# Editing a minibinder against a class II aldolase/adducin family protein

The starting design is a helical minibinder of 63 residues. It lays its third helix against a helix near the N-terminus of its target, a class II aldolase/adducin family protein from the Terrabacteria group. All structures and binding outcomes here are computed, and none has been measured in the laboratory.

Target sequence: MTTDLPLDVETALRAEMVLCGRLLYERGLVVAGDGNLSARLPDDTILITPAGLAKGMLTVDDLLVIDLDGRLVRGAPGRQPSSERYLHLFVYRHRPDIMACIHAHPPTAVGATLAGVSLAEPLLPEALIALGPIPTAPYALTGTTEMGAAIEPFVADHEAILLAYHGAVTYGTTLLQAFHRMEQIEHCARTLLAAHLFGGARPLPPERLAELQEVRRAFRAAGRI

Starting binder sequence: MTSKEEILEEAQELFKDEGISDEEIEELLEEFYEEYNLPDDVDEDDKHKVEIYFLYYILMKYQ

In silico complex, binder last:
């Protein structure tokens, strides 16, 4: 194919990370300097957002490259990689199939964790198909190894995990997929909040839930989710 | 469906509540494809990158 677009993997990933950071910010999923995004590079280093910069205002040159031990490999002098990079590295070490990871603060979903409201119930068909049950990892002190320990029970079987009192982590084969999973978490939480305002949610009959689980299994096998 | 048509549908869905009409997104897609000399069908290995660059192009126009 002949085109004027730069098609090397790192250049495209940098554009995708800036795009996803902007979308997270515009959709109210991050504020100020919170949140962090990362992706695997072909040489098994990790492209990651810097600490302290607004994720909606990043440029491609603001991004940093770290190794799997969290050490800076390349990037502009004076920038530090995300203080939460070890959460991302935990995911990559436990899921070799994952190529991208996003941590953000979806406000309605975090509000559910503050209230002890679970998003693991199979109440919304589109969320069940897209995400499956959304587990909540127990509170962990940010910037410590506790965050990896908290998600360890879920990391093998889930790609969308709430972090109690804190935020959420999503991951996938692309940054855009991880972003969509993050917005689906928040949308599910907003929908459940609405159901609670109407007096509570009622689950579908078990046979209909079984049908949805079959649809999800088929879509995952086909690479559609 | 061509990869161009798939990219158009994804972009229209992503931006559906952003004050950009489906028609405006289609016009931007034609401008983008012409500007970067893109065929209507790209191979599977390049499709995601082309999609990302188009979504980025939209964002830069409406900054």
């Amino acid at each position: 194919m002949t085109t004027d677009l730069p098609l090397d993997v790192e250049t495209a990933l940098r554009a995708e990370m800036v795009l996803c950071g902007r979308l997270l910010y515009e959709r109210g999923l991050v504020v100020a300097g919170d949140g962090n995004l990362s992706a695997r590079l072909p040489d098994d280093t990790i492209l990651i957002t810097p600490a302290g910069l607004a994720k909606g205002m990043l440029t491609v040159d603001d991004l940093l490259v770290i190794d799997l031990d969290g050490r800076l490999v390349r990037g502009a002098p004076g920038r530090q990689p995300s203080s939460e990079r070890y959460l991302h590295l935990f995911v990559y070490r436990h899921r070799p199939d994952i190529m991208a990871c996003i941590h953000a603060h979806p406000p309605t979903a975090v509000g559910a964790t503050l209230a002890g409201v679970s998003l693991a119930e199979p109440l919304l068909p589109e969320a069940l198909i897209a995400l499956g049950p959304i587990p909540t990892a127990p509170y962990a002190l940010t910037g410590t190894t506790e965050m990896g320990a908290a998600i360890e029970p879920f990391v093998a079987d889930h790609e969308a995990i709430l972090l109690a009192y804190h935020g959420a982590v999503t991951y996938g084969t692309t940054l855009l997929q991880a972003f969509h999973r993050m917005e689906q978490i928040e949308h599910c939480a907003r929908t459940l909040l609405a159901a609670h305002l109407f007096g509570g949610a009622r689950p579908l009959p078990p046979e209909r839930l079984a049908e949805l689980q079959e649809v999800r299994r088929a879509f995952r096998a086909a690479g559609r989710i | 469906m061509t990869s161009k048509e798939e990219i158009l549908e994804e972009a229209q869905e992503l931006f559906k509540d952003e004050g950009i009409s489906d028609e405006e997104i289609e016009e931007l897609l034609e401008e983008f494809y012409e500007e970067y000399n893109l065929p209507d069908d790209v191979d599977e290995d390049d499709k995601h990158k082309v999609e990302i660059y188009f979504l980025y192009y939209i964002l830069m126009k409406y900054q």

On the binder's third helix, His48, Lys49, Ile52, Tyr53, Leu55, Tyr56 and Leu59 line the target from Leu5 to Arg22. The second helix and the loop after it hold the target's N-terminal tail, while binder Leu14 and Glu18 meet target Arg27. Each trial edits the binder and is compared with the baseline, the best design so far.

Trial 1. Binder Leu38, in a loop, rests on target Thr3 and Leu5, and Ile52 sits against target Ala15, Glu16, Leu19 and Leu176. What do Leu38→Tyr and Ile52→Tyr do? Prediction: a large loss, with no reliable placement of the binder. A ring may be too bulky at position 52, though either edit could be responsible.

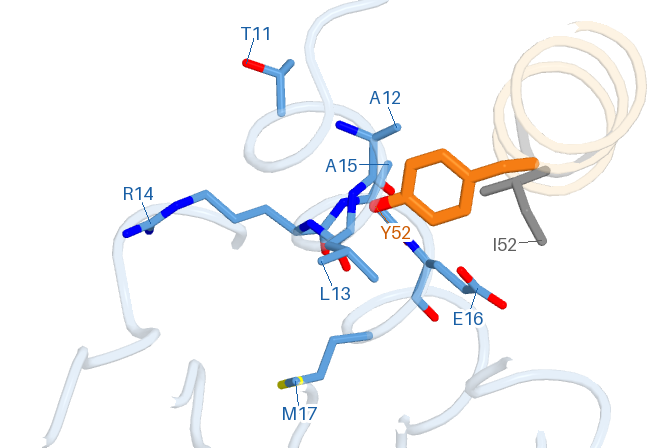
Ile52→Tyr is laid onto the earlier pose, with the old side chain gray, the new one orange and target residues, including Ala12, Ala15 and Glu16, blue. Dashes in these pictures mark polar contacts in a single prediction; the description keeps to bonds found in a majority of the models.

Trial 2. Leu14, on the binder's first helix, hydrogen-bonds through its backbone to target Arg27, and binder loop residue Asn37 grazes the target's tail. How do Leu14→Phe and Asn37→Val fare? Prediction: affinity is much lower, and the binding arrangement becomes uncertain. The rigid ring may fit poorly, or the branched valine may strain the loop.

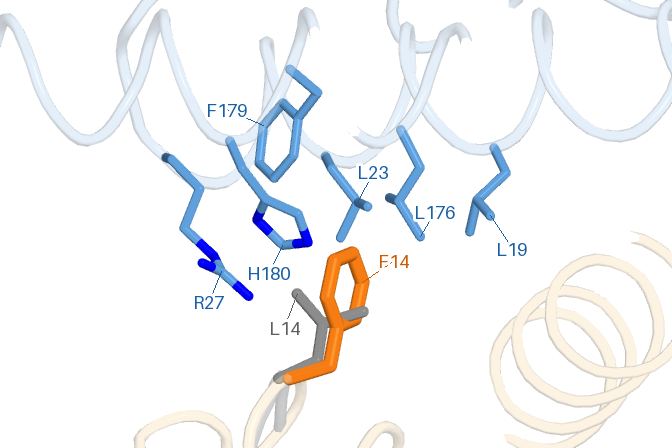
Leu14→Phe is laid onto the earlier pose near target Leu23, Arg27, Phe179 and His180.

Trial 3. Binder loop residue Pro39 touches target Met1, and Val50, on the third helix, just reaches target Leu5. What follows from Pro39→Met and Val50→Phe? Prediction: a large loss, leaving no dependable pose. Removing proline could loosen the loop and phenylalanine could crowd the tail, but the two effects are not separated.

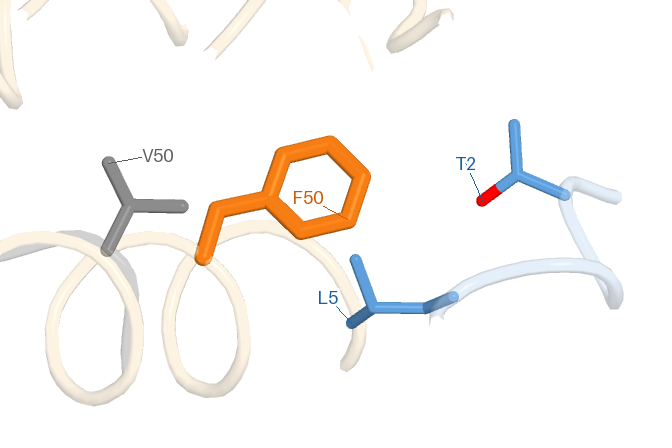
Val50→Phe is shown with target Thr2 and Leu5.

Trial 4. In the binder's loops, Glu18 forms a salt bridge with target Arg27 close to the like-charged Glu26, and Asp46 touches target Met1. What about Glu18→Tyr with Asp46→Tyr? Prediction: affinity falls steeply. Tyr18 lies against target Leu23 and Glu26, and Tyr46 against target Leu7. The salt bridge disappears, and binder Tyr36, Leu38 and Val42 each lose a tail contact, suggesting that the rings disturb more than they add.

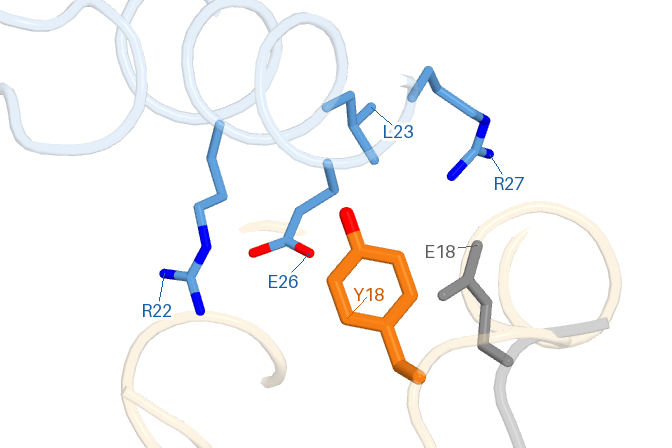
Glu18→Tyr is shown with target Arg22, Leu23, Glu26 and Arg27.

Trial 5. Binder Lys49 hydrogen-bonds to the backbone of target Leu7 and touches Val9 and Ala12. Binder Tyr53 covers target Leu5, Pro6, Ala12 and Ala15, bonding to the backbone of Pro6 and Ala12. What happens with Lys49→Glu and Tyr53→Leu? Prediction: a large loss. Glu49 touches target Leu7 and Ala12, and Leu53 only target Leu5. Neither side chain can donate a hydrogen bond to a backbone carbonyl, which probably contributes. Binder His48 also loses target Glu16, although binder Tyr56 gains target Val60.

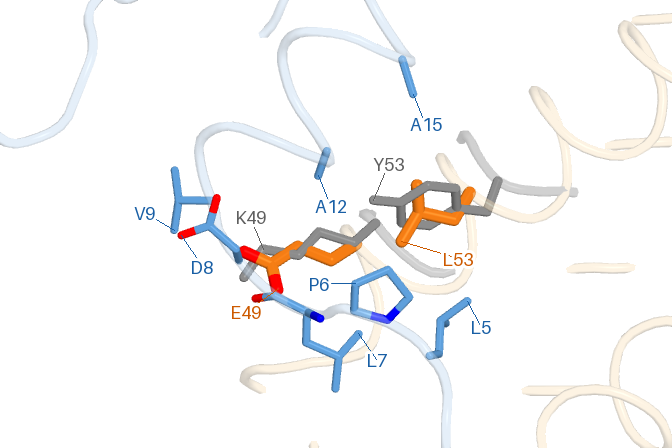
Tyr53→Leu and Lys49→Glu are shown with target Leu5, Pro6, Leu7 and Ala12.

Trial 6. On the binder's third helix, Glu51 skims target Leu176, and Ile52 sits over target Ala15, Glu16, Leu19 and Leu176. How do Glu51→His and Ile52→Lys compare? Prediction: affinity is far lower, and the binder cannot be placed with confidence. Burying a charge on this largely nonpolar patch is a plausible cause.

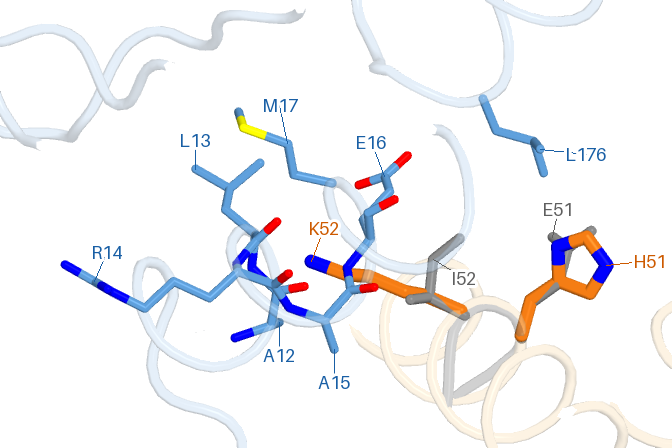
Ile52→Lys and Glu51→His are laid onto the earlier pose near target Ala15, Glu16 and Leu176.

Trial 7. Binder Asp46 lies against target Met1, and binder Glu51 has a glancing contact with target Leu176. What do Asp46→Ile and Glu51→Lys bring? Prediction: a gain, and both edits enter the baseline. The residues keep the same partners, so contacts alone do not explain it. Isoleucine may suit the nonpolar methionine better, and a less negative binder may suit this acidic stretch of the target.

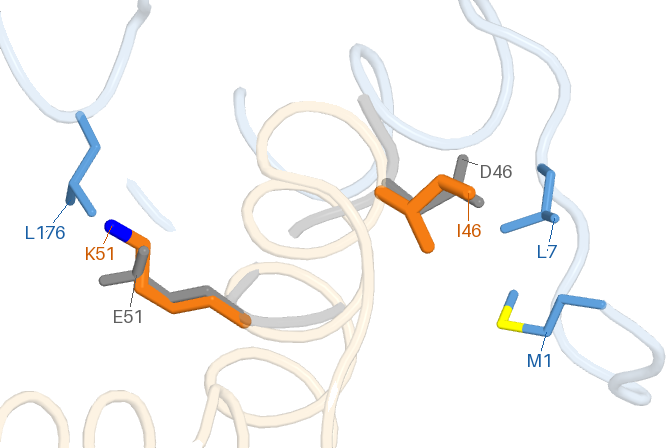
Asp46→Ile and Glu51→Lys are shown with target Met1, Leu7 and Leu176.

Trial 8. Binder Tyr53 bonds to the backbone of target Pro6 and Ala12, and the binder's last residue, Gln63, brushes target Arg22. What is the effect of Tyr53→Phe and Gln63→Arg? Prediction: affinity is lower. Phe53 keeps the ring's packing but loses the hydrogen bonds, while Arg63 stays at the fringe of target Arg22. The missing hydroxyl is the likelier cause, although it is not tested alone.

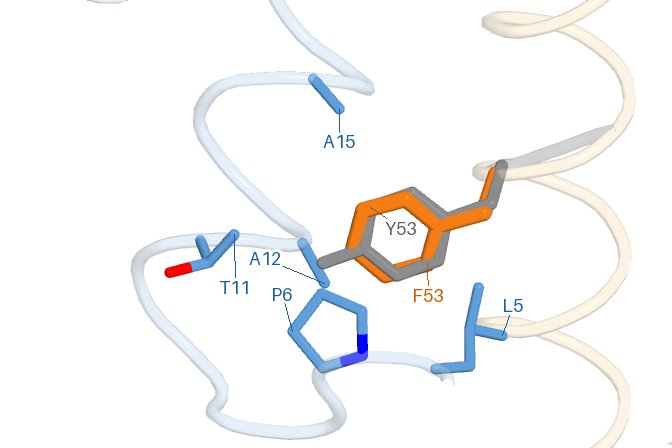
Tyr53→Phe is shown with target Leu5, Pro6, Thr11, Ala12 and Ala15.

Trial 9. In this baseline, binder Leu14 touches target Leu23 and bonds to Arg27, while binder Lys49 contacts target Leu7 and Ala12. Where do Leu14→Arg and Lys49→Arg lead? Prediction: to a large loss. Arg14 hydrogen-bonds to target His180 but approaches target Arg27, which probably repels it. Arg49 keeps the backbone bond to target Leu7 but loses the packing there, which may add to the cost.

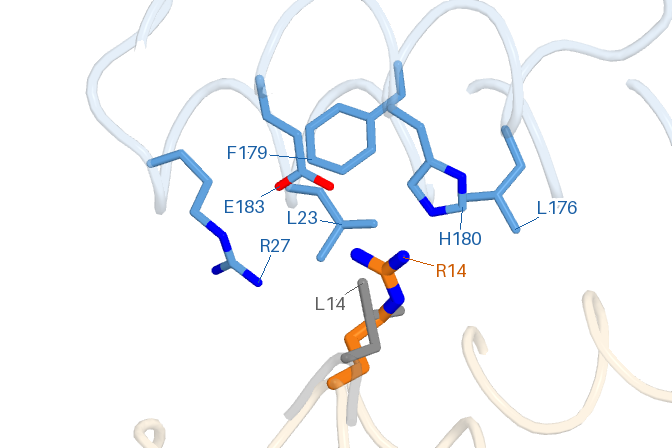
Leu14→Arg is shown with target Leu23, Arg27 and His180.

Trial 10. Tyr36, on the binder's second helix, bonds through its backbone to target Thr3 and Asp4 and leans on Asp4 and Leu5. Binder Gln63 hardly reaches target Arg22. What do Tyr36→Lys and Gln63→Tyr change? Prediction: affinity is essentially unchanged, and the baseline stays. Lys36 keeps the backbone bonds and the contact with target Leu5, and Tyr63 rests against target Arg22. Backbone bonds need no ring, which may explain the tolerance.

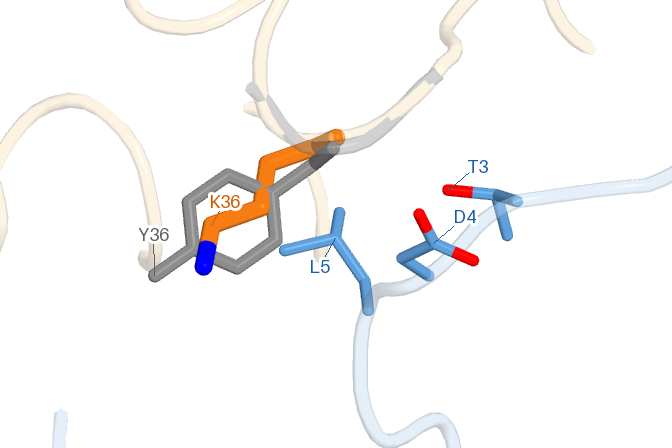
Tyr36→Lys is shown with target Thr3, Asp4 and Leu5.

Trial 11. Binder Tyr33, on the second helix, and Lys47, on the third, make no lasting contact with the target. What comes of Tyr33→Phe and Lys47→Phe? Prediction: affinity is higher, and both edits are carried forward. Neither ring engages the target consistently, but binder Ile46 now reaches target Leu7. The effect may be indirect, perhaps through the shape of the neighbouring loop.

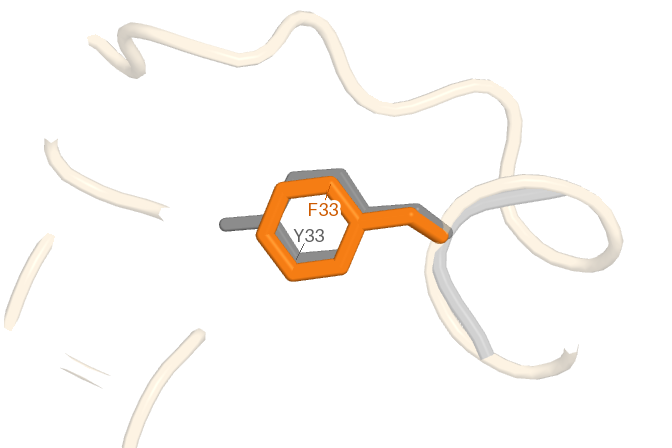
Tyr33→Phe is shown with no target residue near enough to draw.

Trial 12. Binder Tyr36 bonds to target Thr3 and touches Asp4 and Leu5, and binder loop residue Asp43 grazes target Met1. How do Tyr36→Leu and Asp43→Leu fare? Prediction: a large loss, without a trustworthy pose to explain it. Since position 36 appears to tolerate lysine, losing the ring is unlikely to be the whole cause, and Asp43 may help to shape its loop.

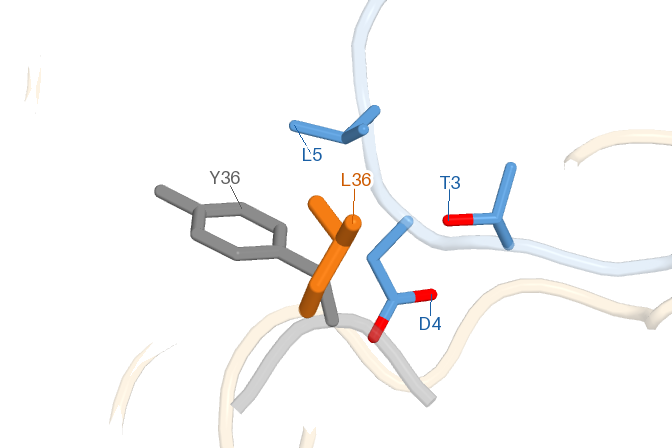
Tyr36→Leu is laid onto the earlier pose beside target Thr3, Asp4 and Leu5.

Trial 13. Binder Leu14 meets target Leu23 and Arg27, and binder Gln63 lies at the edge of target Arg22. What happens with Leu14→Tyr and Gln63→Asp? Prediction: affinity is much lower. Tyr14 adds contact with target Leu176 and a hydrogen bond to His180, and Asp63 forms a salt bridge with target Arg22. At the tail, binder Asn37 gains a hydrogen bond while binder Leu38 and Val42 lose contacts. These changes do not readily explain the result, though the larger ring may shift the binder.

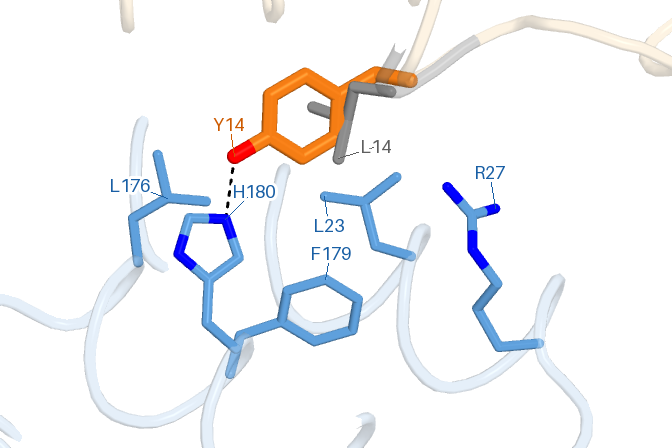
Leu14→Tyr is shown with target Leu23, Arg27, Leu176 and His180.

Trial 14. Binder Glu18 pairs with target Arg27 beside Glu26, and binder His48 bonds to target Glu16 and touches Thr174. What do Glu18→Met and His48→Tyr do? Prediction: a gain, and both edits join the baseline. Met18 lies along target Leu23 and Glu26, and Tyr48 hydrogen-bonds to target Glu16 and Thr174, while binder Ile52 loses target Leu176. The added bond and relief of charge repulsion may both help. Tyr18 reaches the same partners in trial 4, a predicted loss, so those contacts alone do not ensure a gain.

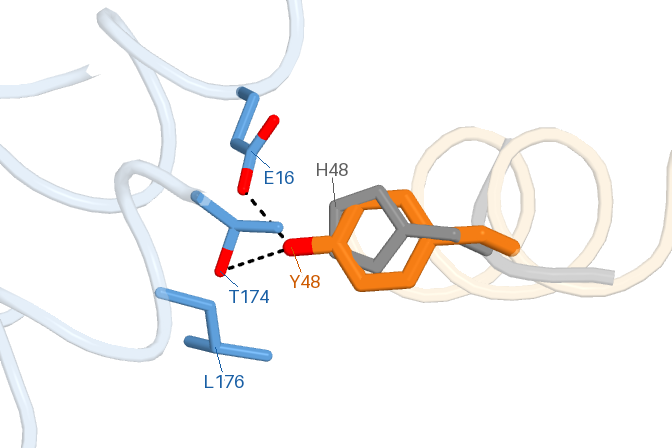
His48→Tyr is shown with target Glu16, Thr174 and Leu176.

Trial 15. Binder Lys49 bonds to the backbone of target Leu7 and touches Ala12, and binder Leu55 rests on target Leu19. What about Lys49→Glu with Leu55→Val? Prediction: affinity drops sharply. Val55 still meets target Leu19, but Glu49 loses the bond and scarcely reaches target Ala12. Binder Leu14 and Met18 lose target Leu23 and binder Tyr53 loses target Ala15, although binder Ile52 regains target Leu176. Together with trial 5, this suggests that lysine helps anchor the binder.

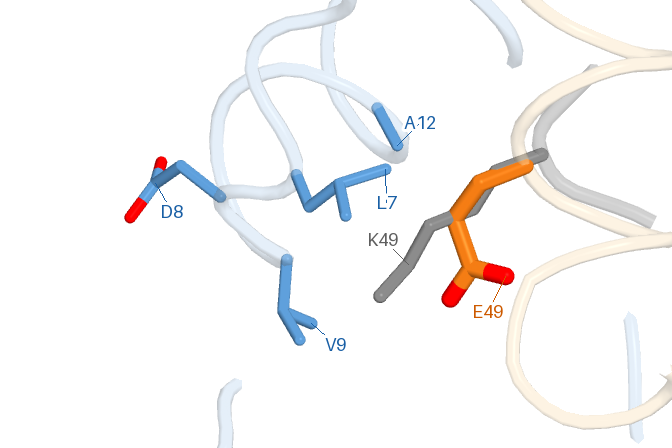
Lys49→Glu is shown with target Leu7, Asp8, Val9 and Ala12.

Trial 16. Binder Leu14 contacts target Leu23 and Arg27, and binder Leu55 contacts target Leu19. How do Leu14→Trp and Leu55→Val compare? Prediction: a large loss. Trp14 trades its old partners for target Leu19 and Leu176, and Val55 keeps its own. Binder Tyr36 gains a backbone bond to target Asp4, and binder Tyr48 reaches target Leu176. The bulky ring may displace the first helix, but valine, also present in trial 15, may share the blame.

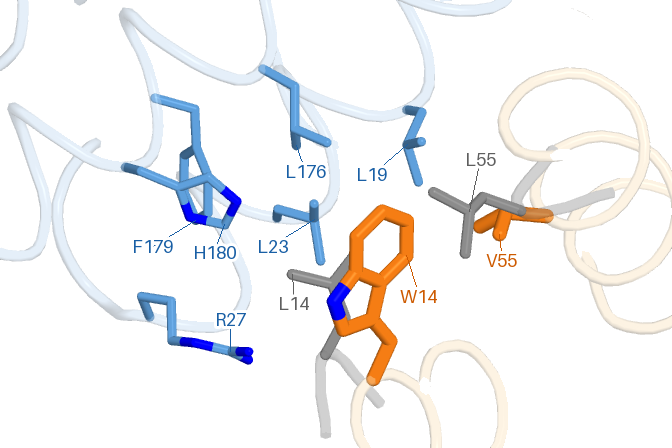
Leu14→Trp and Leu55→Val are shown with target Leu19, Leu23, Arg27 and Leu176.

Trial 17. Binder Ile52 sits against target Ala15 and Glu16, and binder Gln63 brushes target Arg22. What follows from Ile52→Lys and Gln63→Ala? Prediction: affinity is far lower, and no convincing complex forms. Trial 6 also includes Lys52, so a buried charge is the likelier cause, even with acidic target Glu16 nearby.

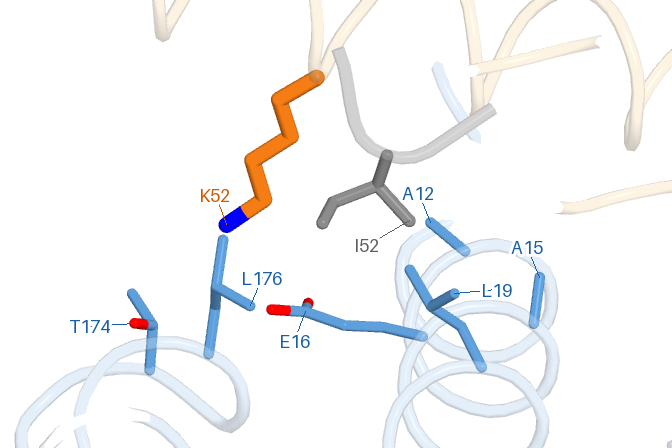
Ile52→Lys is shown with target Ala15, Glu16, Leu19 and Leu176.

The best design overall is the baseline from trial 14. It carries Glu18→Met, Tyr33→Phe, Asp46→Ile, Lys47→Phe, His48→Tyr and Glu51→Lys. Its predicted affinity is far higher than that of the starting design, and its interface is modelled with confidence.

Final binder sequence: MTSKEEILEEAQELFKDMGISDEEIEELLEEFFEEYNLPDDVDEDIFYKVKIYFLYYILMKYQ

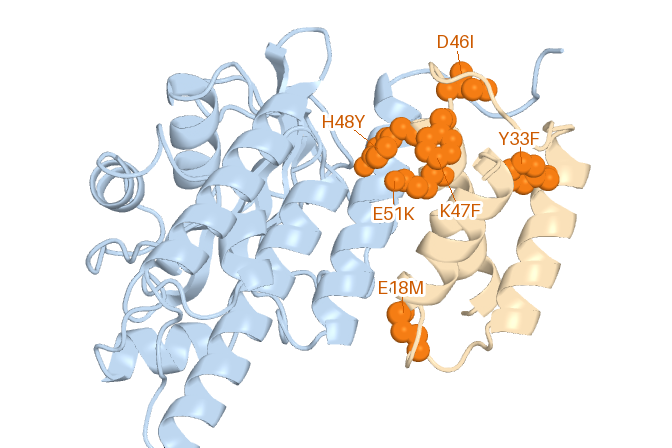
The final complex is shown with the target pale blue, the binder pale orange and the side chains that differ from the start as orange spheres.

Against this target, the predictions favor a third helix that combines nonpolar packing with well-placed hydrogen-bond donors. Binder Tyr48 bonds to target Glu16 and Thr174, while binder Lys49 and Tyr53 bond to the target's backbone at Pro6, Leu7 and Ala12. Binder Ile52 supplies a compact nonpolar side chain over target Ala15, and binder Leu55, Tyr56 and Leu59 extend that surface across target Val18 and Leu19.

Around this core, they favor leucine at binder position 14 and, as parts of paired edits, methionine at 18, isoleucine at 46, lysine at 51 and phenylalanine at 33 and 47, the last two outside the interface. Binder Phe32, Tyr36, Leu38 and Val50 gather around target Leu5 to hold the tail.

The predictions argue against aromatic residues or arginine at binder position 14, glutamate at 49, lysine or tyrosine at 52, loss of the hydroxyl at 53 and possibly valine at 55. Each warning is inferred from edits made in pairs. Extra contacts at the rim are no guarantee of a predicted gain, particularly when the binder's hold on the tail slips.